# Mutating a minibinder against 3-oxoacyl-ACP reductase

The target is a bacterial 3-oxoacyl-ACP reductase.

Target sequence: MTLDIGNLFNVRGKVALVTGGSSGIGRMIAATFAANGVKVYITGRKLDRLEEAAREIGALGECLPLPGDLSKMAEIDRIAAELAEREPALHILVNNAGTSWGQAIEEFSEAAWDRVMDLNLKAPFFLTRKLLPLLSAAGTDEDYARVINLSSVAATVVATDSVAYGPSKAGVEQLTRIMARAFGDHRITVNGIAPGWFPSRLNGPLPEEYREAWRLNTPLKRLGTIEDMGGLAIFLCSRAGVFINGRTIVTDGGETL

Starting binder sequence: MSKEIIRRVIKVLKKFLKKIEEEMKEIQENGDDDYDDEDVEEKLNEYLFLERSVEKLKKELKQ

The two are predicted to dock like this:
């Protein structure tokens, strides 16, 4: 194994599935992977938006849509089966699909709770389990298959008007540790990323008062960018990151310190 | 930053927080699928970020 940067951080030729990859952080990761020679599948429940994202990411590299609602077990089963028909192995799974619900804690509904938990916590486990044969087929003694679970700083920062979101992300962090321990024999590592604020380009120009907010909130005096997220994802999925296992990495510019 | 400037920034950030709350409520009540699930998640993250900003600024005023 050479020690050059090109070898240590090489992800070229790998196959990835990025759930919720049409927008936000999932899209940042999917775009970065595609730009670096990874064949990327993205999921999302809105077919037209997913196809548009796949075309736009496709300008950077290979990106293919797999539409579906991962809050549903039948959809998890179908997407896993479809991927298995197309690919003999899956090197990278990014469990990024997620949602939120805001409501006063005294009025927070069971339906909202279930929607958040099903997509943010249940789906990462059951999708990963269904994909174990493909992940196991990708892993070698030198370079394991990778699972990355998207958490959030909300796993540890308290907010009362989103009562399901924080627990779902805290649960994902423990699920990450559990699966990391369980899947070592499969040559699979499992890690998490807990982001701070990474604004999408669809938000438009930010008002000056927002600039004052991030200057005060983050020691780095800026927000996260596609390069910050994509670089971390590349590192974790490259040879350089293979010995990191069961860890959730906070990337927030120091905001939550 | 002067306390007068801090108070002005807090007031404006609270307006943004209220606007985001209203937008999330409309999505939730109307079942409008103009947004992906991840876009709704991003709105919450923006809300939480600004909320922390307001709390830090309030601490600055108490010095």
């Amino acid at each position: 194994m050479t020690l050059d940067i090109g070898n240590l951080f090489n992800v070229r030729g790998k196959v990835a599935l990025v759930t919720g990859g049409s927008s936000g952080i999932g899209r940042m990761i999917a775009a970065t992977f595609a730009a670096n020679g990874v064949k990327v599948y993205i999921t999302g429940r809105k077919l037209d938006r997913l196809e548009e994202a796949a075309r736009e990411i496709g300008a950077l590299g290979e990106c293919l849509p797999l539409p579906g609602d991962l809050s549903k077990m039948a959809e998890i089963d179908r997407i896993a089966a479809e991927l298995a028909e197309r690919e003999p192995a899956l090197h990278i799974l990014v469990n990024n699909a997620g949602t939120s619900w805001g409501q006063a804690i005294e009025e927070f509904s069971e339906a909202a709770w279930d929607r958040v938990m099903d997509l943010n916590l249940k789906a990462p486990f059951f999708l990963t389990r269904k994909l174990l044969p493909l992940l196991s087929a990708a892993g070698t003694d030198e370079d394991y298959a990778r699972v990355i679970n998207l958490s959030s700083v909300a796993a540890t920062v308290v907010a009362t008007d989103s009562v399901a979101y924080g627990p779902s992300k805290a649960g994902v962090e423990q699920l990450t540790r559990i699966m990391a321990r369980a899947f070592g024999d499969h040559r699979i590592t499992v890690n998490g990323i807990a982001p701070g604020w990474f604004p999408s380009r669809l938000n438009g120009p930010l008002p000056e008062e927002y600039r004052e907010a991030w200057r005060l909130n983050t020691p780095l005096k800026r927000l996260g960018t596609i390069e910050d997220m994509g670089g971390l994802a590349i590192f974790l999925c490259s040879r350089a990151g293979v010995f990191i296992n069961g860890r959730t990495i906070v990337t927030d510019g120091g905001e939550t310190l | 930053m002067s306390k007068e400037i801090i108070r002005r920034v807090i007031k404006v950030l609270k307006k943004f927080l209220k606007k985001i709350e209203e937008e999330m409520k409309e999505i939730q009540e109307n079942g409008d699928d103009d947004y992906d699930d991840e876009d709704v998640e991003e709105k919450l993250n923006e809300y939480l970020f600004l909320e922390r900003s307001v709390e830090k600024l309030k601490k600055e005023l108490k010095q």

All structures and binding effects described here were predicted by computation, and none was measured.

## L13F+E41L+L44H

L13F+E41L+L44H was predicted to bind worse than the starting binder, which remained the parent sequence. In helix 2, E41 had formed a salt bridge with target K169 and a hydrogen bond with target Y165. Leucine could make neither, a likely cost. H44 gained a hydrogen bond to target S100 but lost S162, while F13 in helix 1 added contact with target E209.

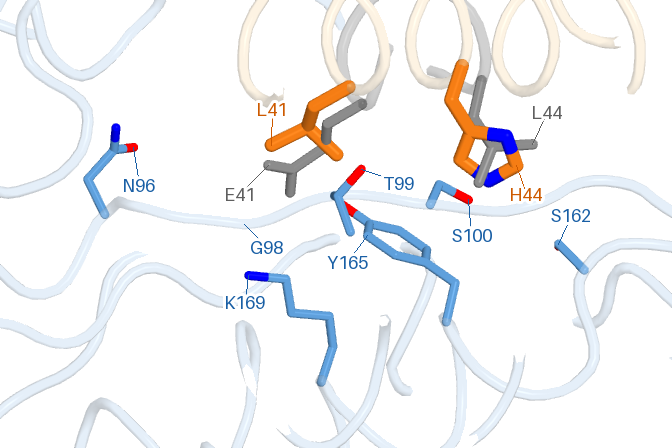
E41L and L44H near target S100, Y165 and K169, with old side chains gray, new ones orange and target residues blue. In every panel, a dashed line is a polar contact in that particular model; the discussion ignores those that don't recur across predictions.

## V9K+E38Y+K56Y

Predicted affinity fell sharply with V9K+E38Y+K56Y. The mutant could not be placed reliably on the target, so its contacts are unknown. In the parent sequence, V9 touched target E212, E38 lay against target G20 and hydrogen-bonded to the G98 backbone, and K56 bonded to the backbone of target N217 and E255. Any of these may have been disrupted.

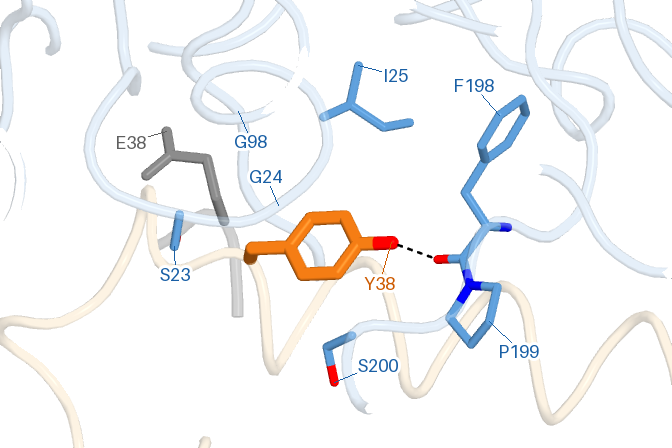
E38Y near target S23, G24 and G98.

## E38L+E42S+K56W

E38L+E42S+K56W was predicted to be very harmful, and no dependable binding mode emerged. Leucine and tryptophan could not readily reproduce the polar contacts of E38 and K56. Serine may also have been too short to replace E42, which had hydrogen-bonded to target S200 and N203.

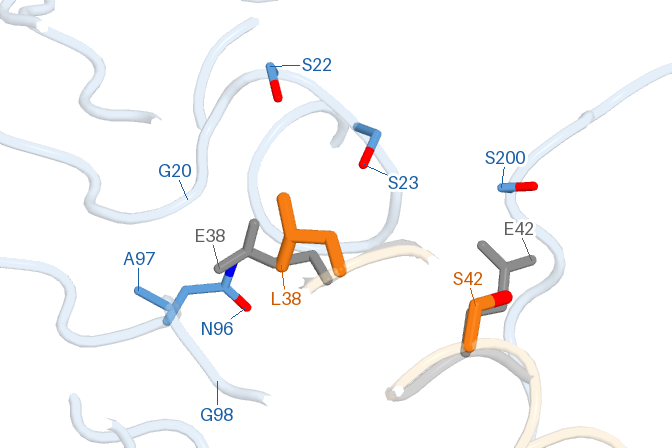
E38L and E42S near target G20, G98 and S200.

## G31K+E38S+F49K

With G31K+E38S+F49K, predicted affinity dropped steeply. The complex was again too uncertain to interpret. Loop residue G31 had made no lasting contact, whereas F49 had rested against target W197, W214 and L223, a greasy setting for a lysine. All three unplaceable mutants had replaced E38, making it a suspect, though never in isolation.

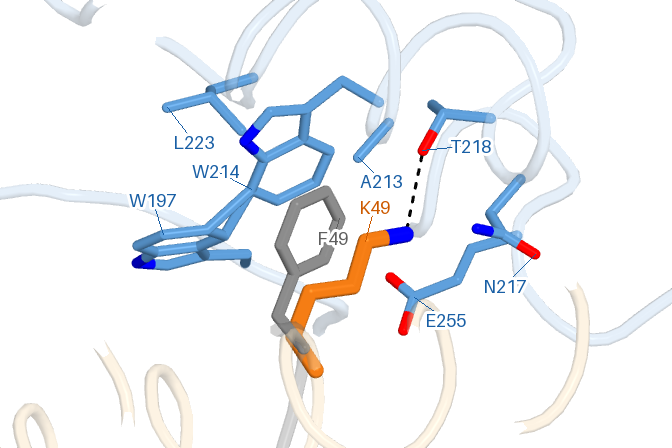
F49K near target W197, W214 and L223.

## I5E+L13F+M24R

I5E+L13F+M24R was predicted to bind much better and became the parent sequence. All three mutations lay in helix 1. L13 had reached only target A213, but the larger F13 also met Y210, W214 and N217. M24 had grazed target S100 and G102, whereas R24 formed a salt bridge with target D161. Binder E21 also no longer sat near that like-charged aspartate. Position 5 stayed off the interface.

Aromatic packing and better charge pairing could both have helped. L13F had also appeared in the first mutant, with fewer contacts, so its effect may depend on its companions.

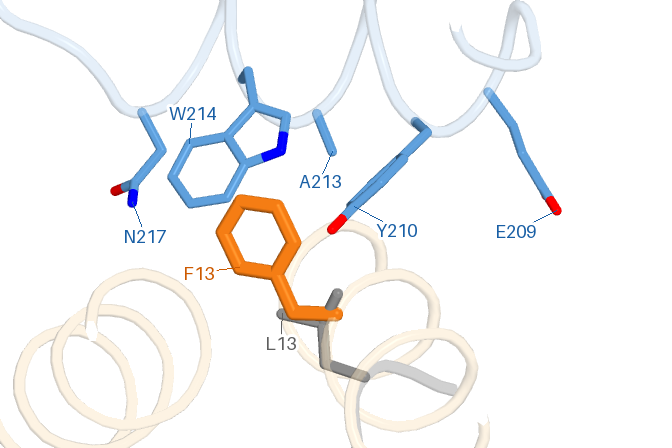
L13F near target Y210, A213, W214 and N217.

## F16R+E41Y+F49W

The mutant F16R+E41Y+F49W was predicted to bind much worse than the new parent sequence. R16 kept contact with target Y210 but gave up the phenylalanine's contacts with P207 and E209. Y41 lay against target Y165 and K169 without the glutamate's hydrogen bond or salt bridge. W49 retained its predecessor's neighbors and added target D252, but this did not offset the apparent losses.

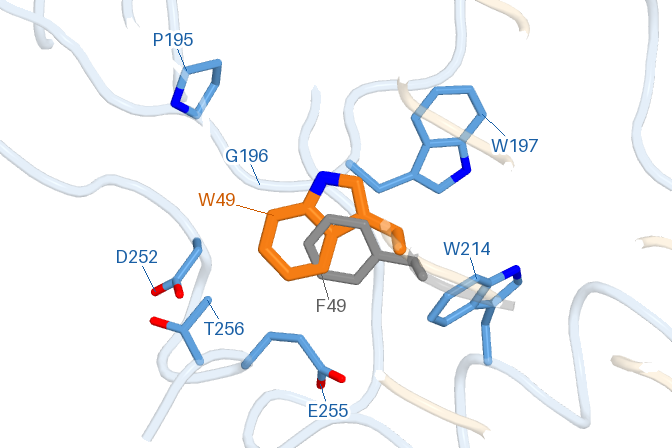
F49W near target W197, W214 and D252.

## R24H+V40T+E42K

R24H+V40T+E42K lowered predicted affinity substantially. H24 traded the salt bridge with target D161 for contacts with W101 and the G102 backbone, and T40 added a hydrogen bond to target T99. K42 still touched target S200 but lost both hydrogen bonds to it. A site that donates hydrogen bonds to a carboxylate would plausibly suit lysine poorly.

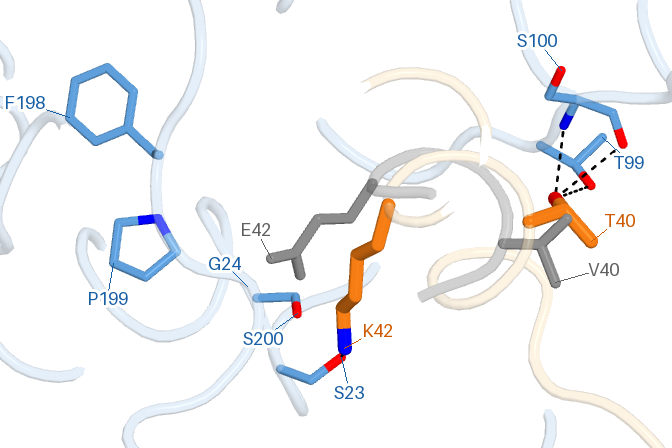
E42K and V40T near target T99, S100 and S200.

## R8L+E41L+L44H

A large fall in predicted affinity followed R8L+E41L+L44H. Position 8 lost only a marginal contact with target L216. L41 again lacked the polar links to target Y165 and K169, and H44 lost target S162, this time without a hydrogen bond to S100. The pair had now accompanied a decline in two backgrounds, although their individual effects could not be separated.

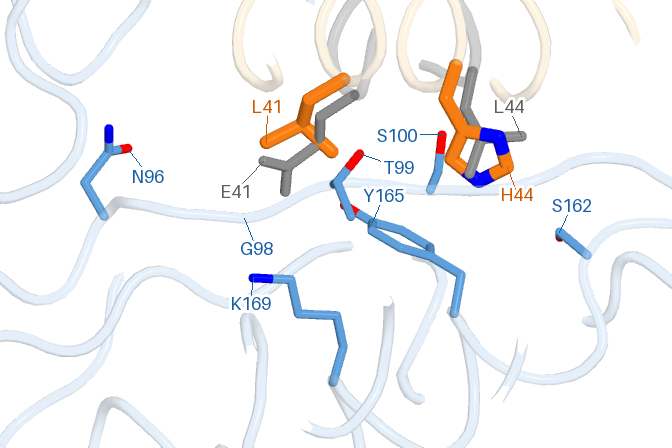
E41L and L44H near target S162, Y165 and K169.

## E41H+E42V+R52T

E41H+E42V+R52T was predicted to be strongly harmful. H41 preserved the hydrogen bond to target Y165 but not the salt bridge with K169, hinting that polarity alone was insufficient. V42 touched target S200 without bonding to it. Farther along helix 2, T52 met target V157 in place of the arginine's hydrogen bond to the T256 backbone.

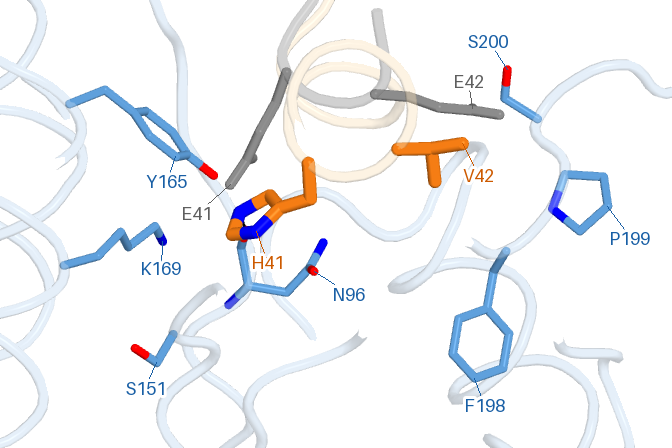
E41H and E42V near target Y165, K169 and S200.

## V12I+E41L+N45D

Predicted affinity fell for V12I+E41L+N45D. I12 added contact with target Y210, and D45, like the asparagine before it, only skimmed target S152, Y165 and W197. L41 kept the glutamate's packing against target G98, T99 and Y165 while losing its polar bonds. This suggested that filling the space was only part of E41's contribution.

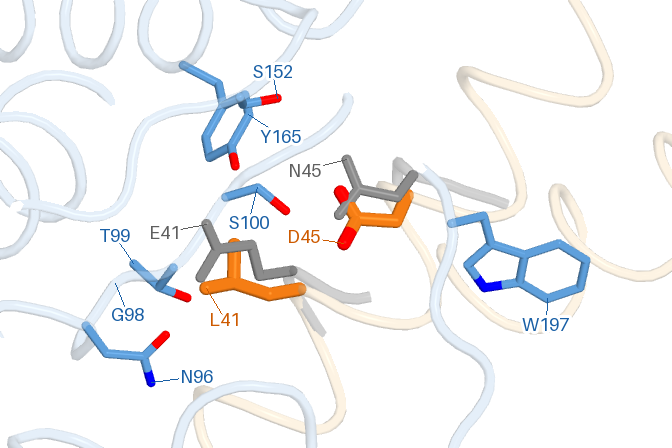
E41L and N45D near target G98, S152 and Y165.

## E5A+E41F+E42R

E5A+E41F+E42R was predicted to bind far worse, and the mutant had no trustworthy position on the target. E5 had been away from the interface, so the neighboring glutamates of helix 2 were the likelier cause. Replacing them removed the carboxylates that had engaged target K169, Y165 and S200, and introduced two bulky side chains, one positively charged.

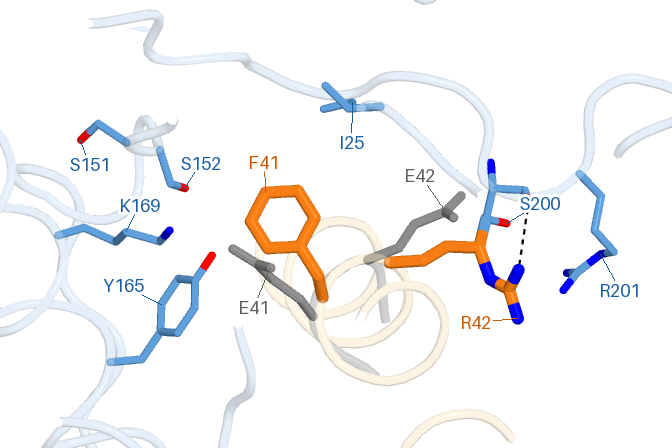
E41F and E42R near target Y165, K169 and S200.

## K15F+L50W+L57R

K15F+L50W+L57R was predicted to be harmful. F15 lost the lysine's salt bridge with target E209 and found no replacement. W50 kept target Y210 but exchanged W214 for A213, and R57 swapped contact with target N217 for a hydrogen bond to the L216 backbone. Binder V9, V12 and F13 also lost contacts, so the larger side chains may have unsettled helix 1.

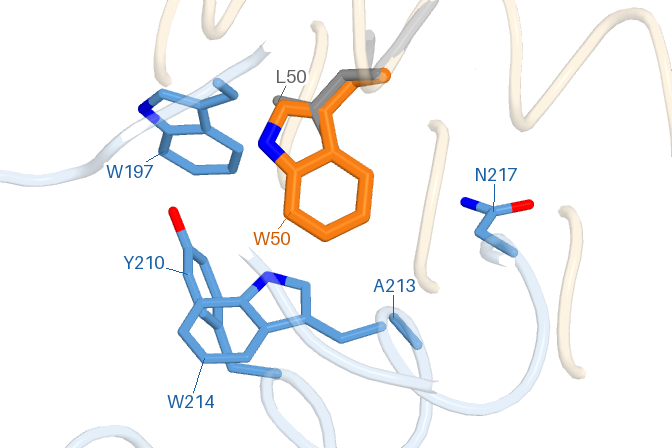
L50W near target Y210, A213 and W214.

## R24H+Q28E+L44S

With R24H+Q28E+L44S, predicted affinity fell a long way. H24 lost the salt bridge with target D161. E28 stayed against target W101 but lost the hydrogen bond to the G102 backbone, perhaps because glutamate lacks glutamine's donor group. S44 bonded to target S100 but gave up the leucine's packing against S100, S162 and Y165.

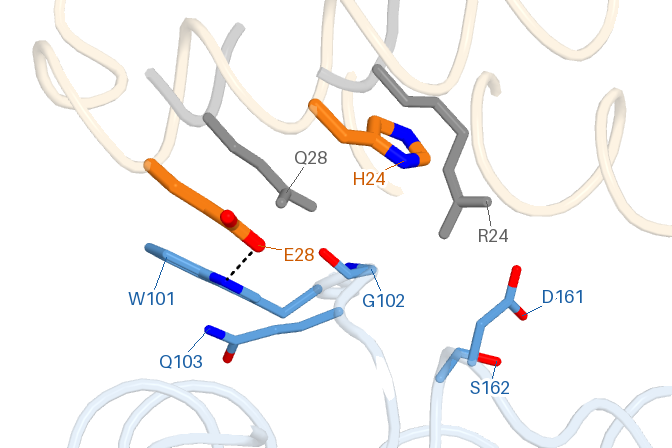
Q28E and R24H near target W101, G102 and D161.

## R8I+V40N+E41Y

The combination R8I+V40N+E41Y was predicted to bind much worse. I8 made no persistent contact, and N40 bonded to both the backbone and side chain of target S100, where valine had offered only its own backbone. Y41 once more lacked the bonds to target Y165 and K169. Binder D36 also lost hydrogen bonds to target S22 and S23, suggesting that the disturbance reached the loop.

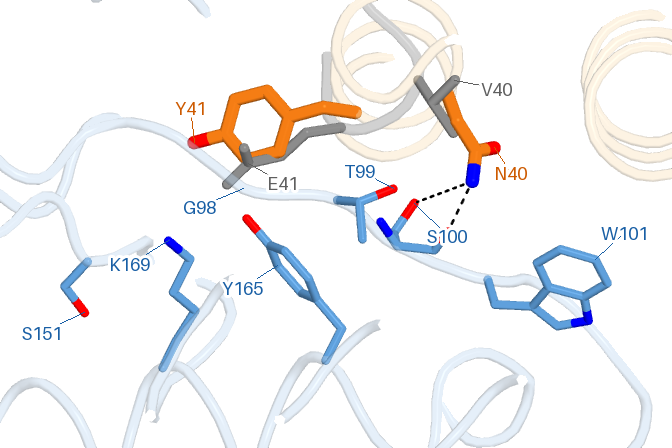
E41Y and V40N near target S100, Y165 and K169.

## V40Y+L44F+L48N

V40Y+L44F+L48N caused a steep decline in predicted affinity. Y40 lost the backbone hydrogen bond to target S100, and F44 lay toward target W101 and G102 instead of S162 and Y165. N48 exchanged hydrophobic contacts with target A154 and V157 for contact with A159 and a hydrogen bond to S162. The two aromatic rings may have been too bulky for this face of helix 2.

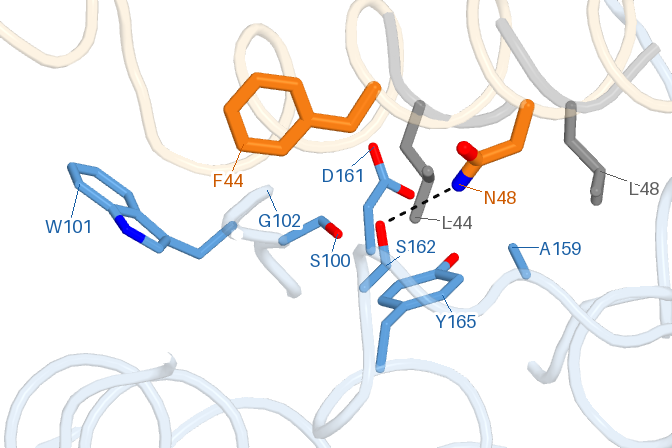
L44F and L48N near target W101, A159 and S162.

## D34E+N45E+F49A

Predicted affinity rose with D34E+N45E+F49A, and all three mutations were carried into the parent sequence. In the loop, E34 kept the backbone hydrogen bond to target R49. Whereas N45 had made only glancing contacts, E45 hydrogen-bonded to target S152 and Y165 and lay against W197. Its extra reach, which the earlier aspartate also lacked, offers a plausible explanation.

A49 retained only target W214 from the phenylalanine's broad contact patch. The smaller residue may have let helix 2 settle differently, since binder E42 gained a hydrogen bond to target W197 and binder Y47 gained one to target D161. The salt bridge from binder R24 to that aspartate disappeared. No mutant separated these effects.

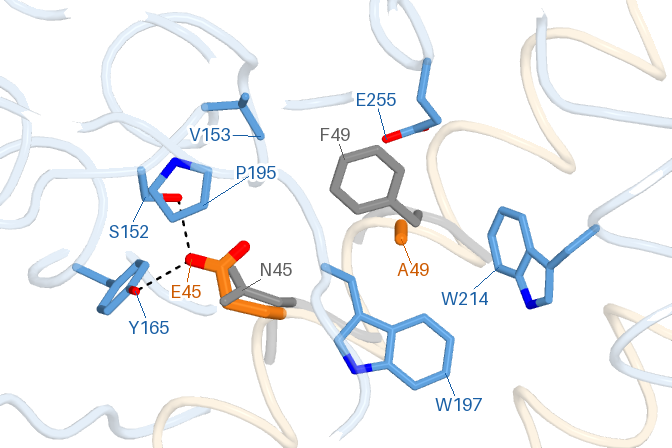
F49A and N45E near target S152, Y165, W197 and W214.

## M1V+E45Q+S53I

M1V+E45Q+S53I was predicted to bind far worse than the updated parent sequence. Q45 kept both hydrogen bonds to target S152 and Y165 but lost the charge and the packing against Y165 and W197. I53 could not make the serine's hydrogen bond to target N217, and V1 lost target L216. Binder V9 and V12 lost contacts too, so the decline could not be assigned to position 45 alone.

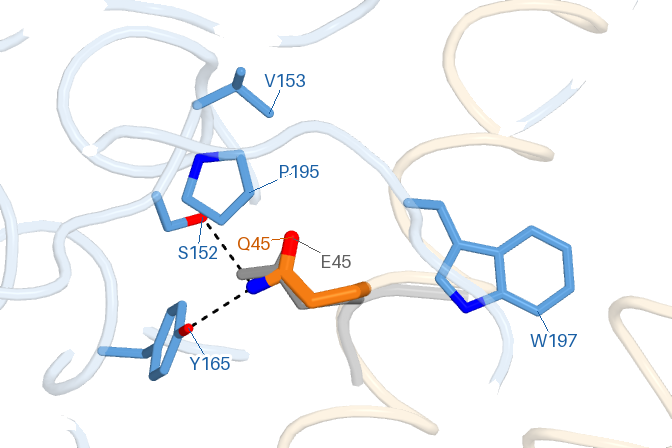
E45Q near target S152, Y165 and W197.

## E34R+E41K+L50F

Finally, E34R+E41K+L50F lowered predicted affinity. R34 lost the backbone hydrogen bond to target R49, while F50 kept the leucine's contacts with target Y210 and W214. K41 found hydrogen bonds to target N96 but put a positive charge beside K169, and binder R24 regained its salt bridge with target D161. These new bonds may have softened the charge reversal, though the contacts do not settle why this decline was smaller than many others.

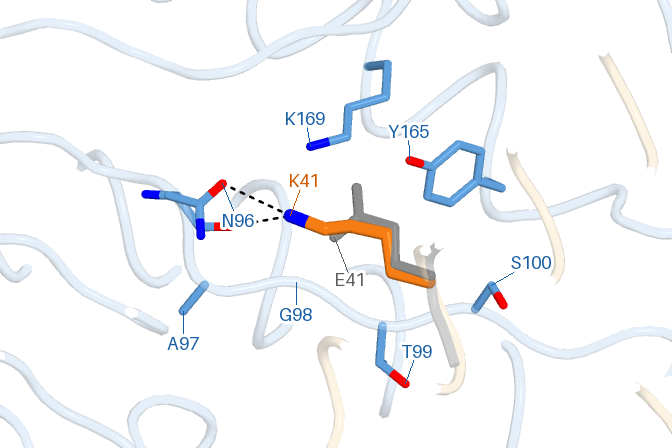
E41K near target N96, Y165 and K169.

## What this target wants from a binder

The best design carried I5E+L13F+M24R+D34E+N45E+F49A. It was predicted to bind much better than the starting binder, with a confidently modelled interface.

Final binder sequence: MSKEEIRRVIKVFKKFLKKIEEERKEIQENGDDEYDDEDVEEKLEEYLALERSVEKLKKELKQ

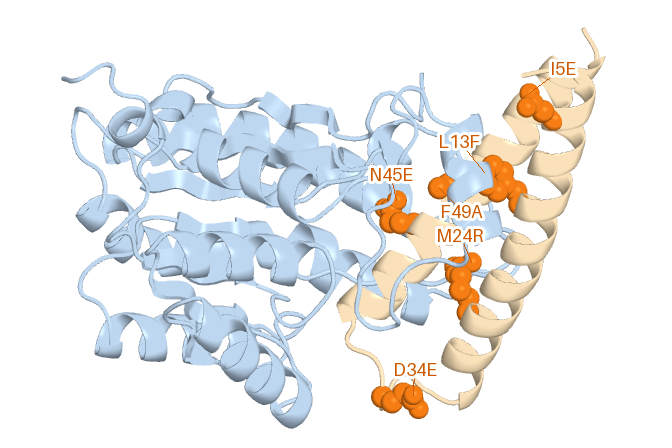
The final complex, with the target pale blue, the binder pale orange and side chains that differ from the start as orange spheres.

The predictions favor an acidic loop and an acidic start to helix 2. Binder D32, D36, D37 and D39 formed salt bridges with a target patch comprising R45, R49 and R115, although these aspartates were never mutated. Binder E38 engaged the target's G98 backbone, E41 its Y165 and K169, E42 its W197 and S200, and E45 its S152 and Y165. Every mutant that replaced one of these four glutamates was predicted to bind worse, always with other mutations present.

Around the target's P207 to N217 stretch, the predictions favor hydrophobic binder residues: V9, V12, L50 and the aromatic F13 and F16. Beside them, binder K15 paired with target E209 and binder S53 bonded to target N217. Binder Q28 supplied a hydrogen bond to target G102. Arginine at position 24 arrived with the largest predicted gain, though its salt bridge did not persist in the best design.

The predictions also favor modest side chains along helix 2, with valine at 40, leucine at 44 and 48, and room for alanine at 49. They argue against aromatic bulk at 40 and 44, positive charge at 41 and 42, and giving up the glutamates' polar bonds for hydrophobic contact.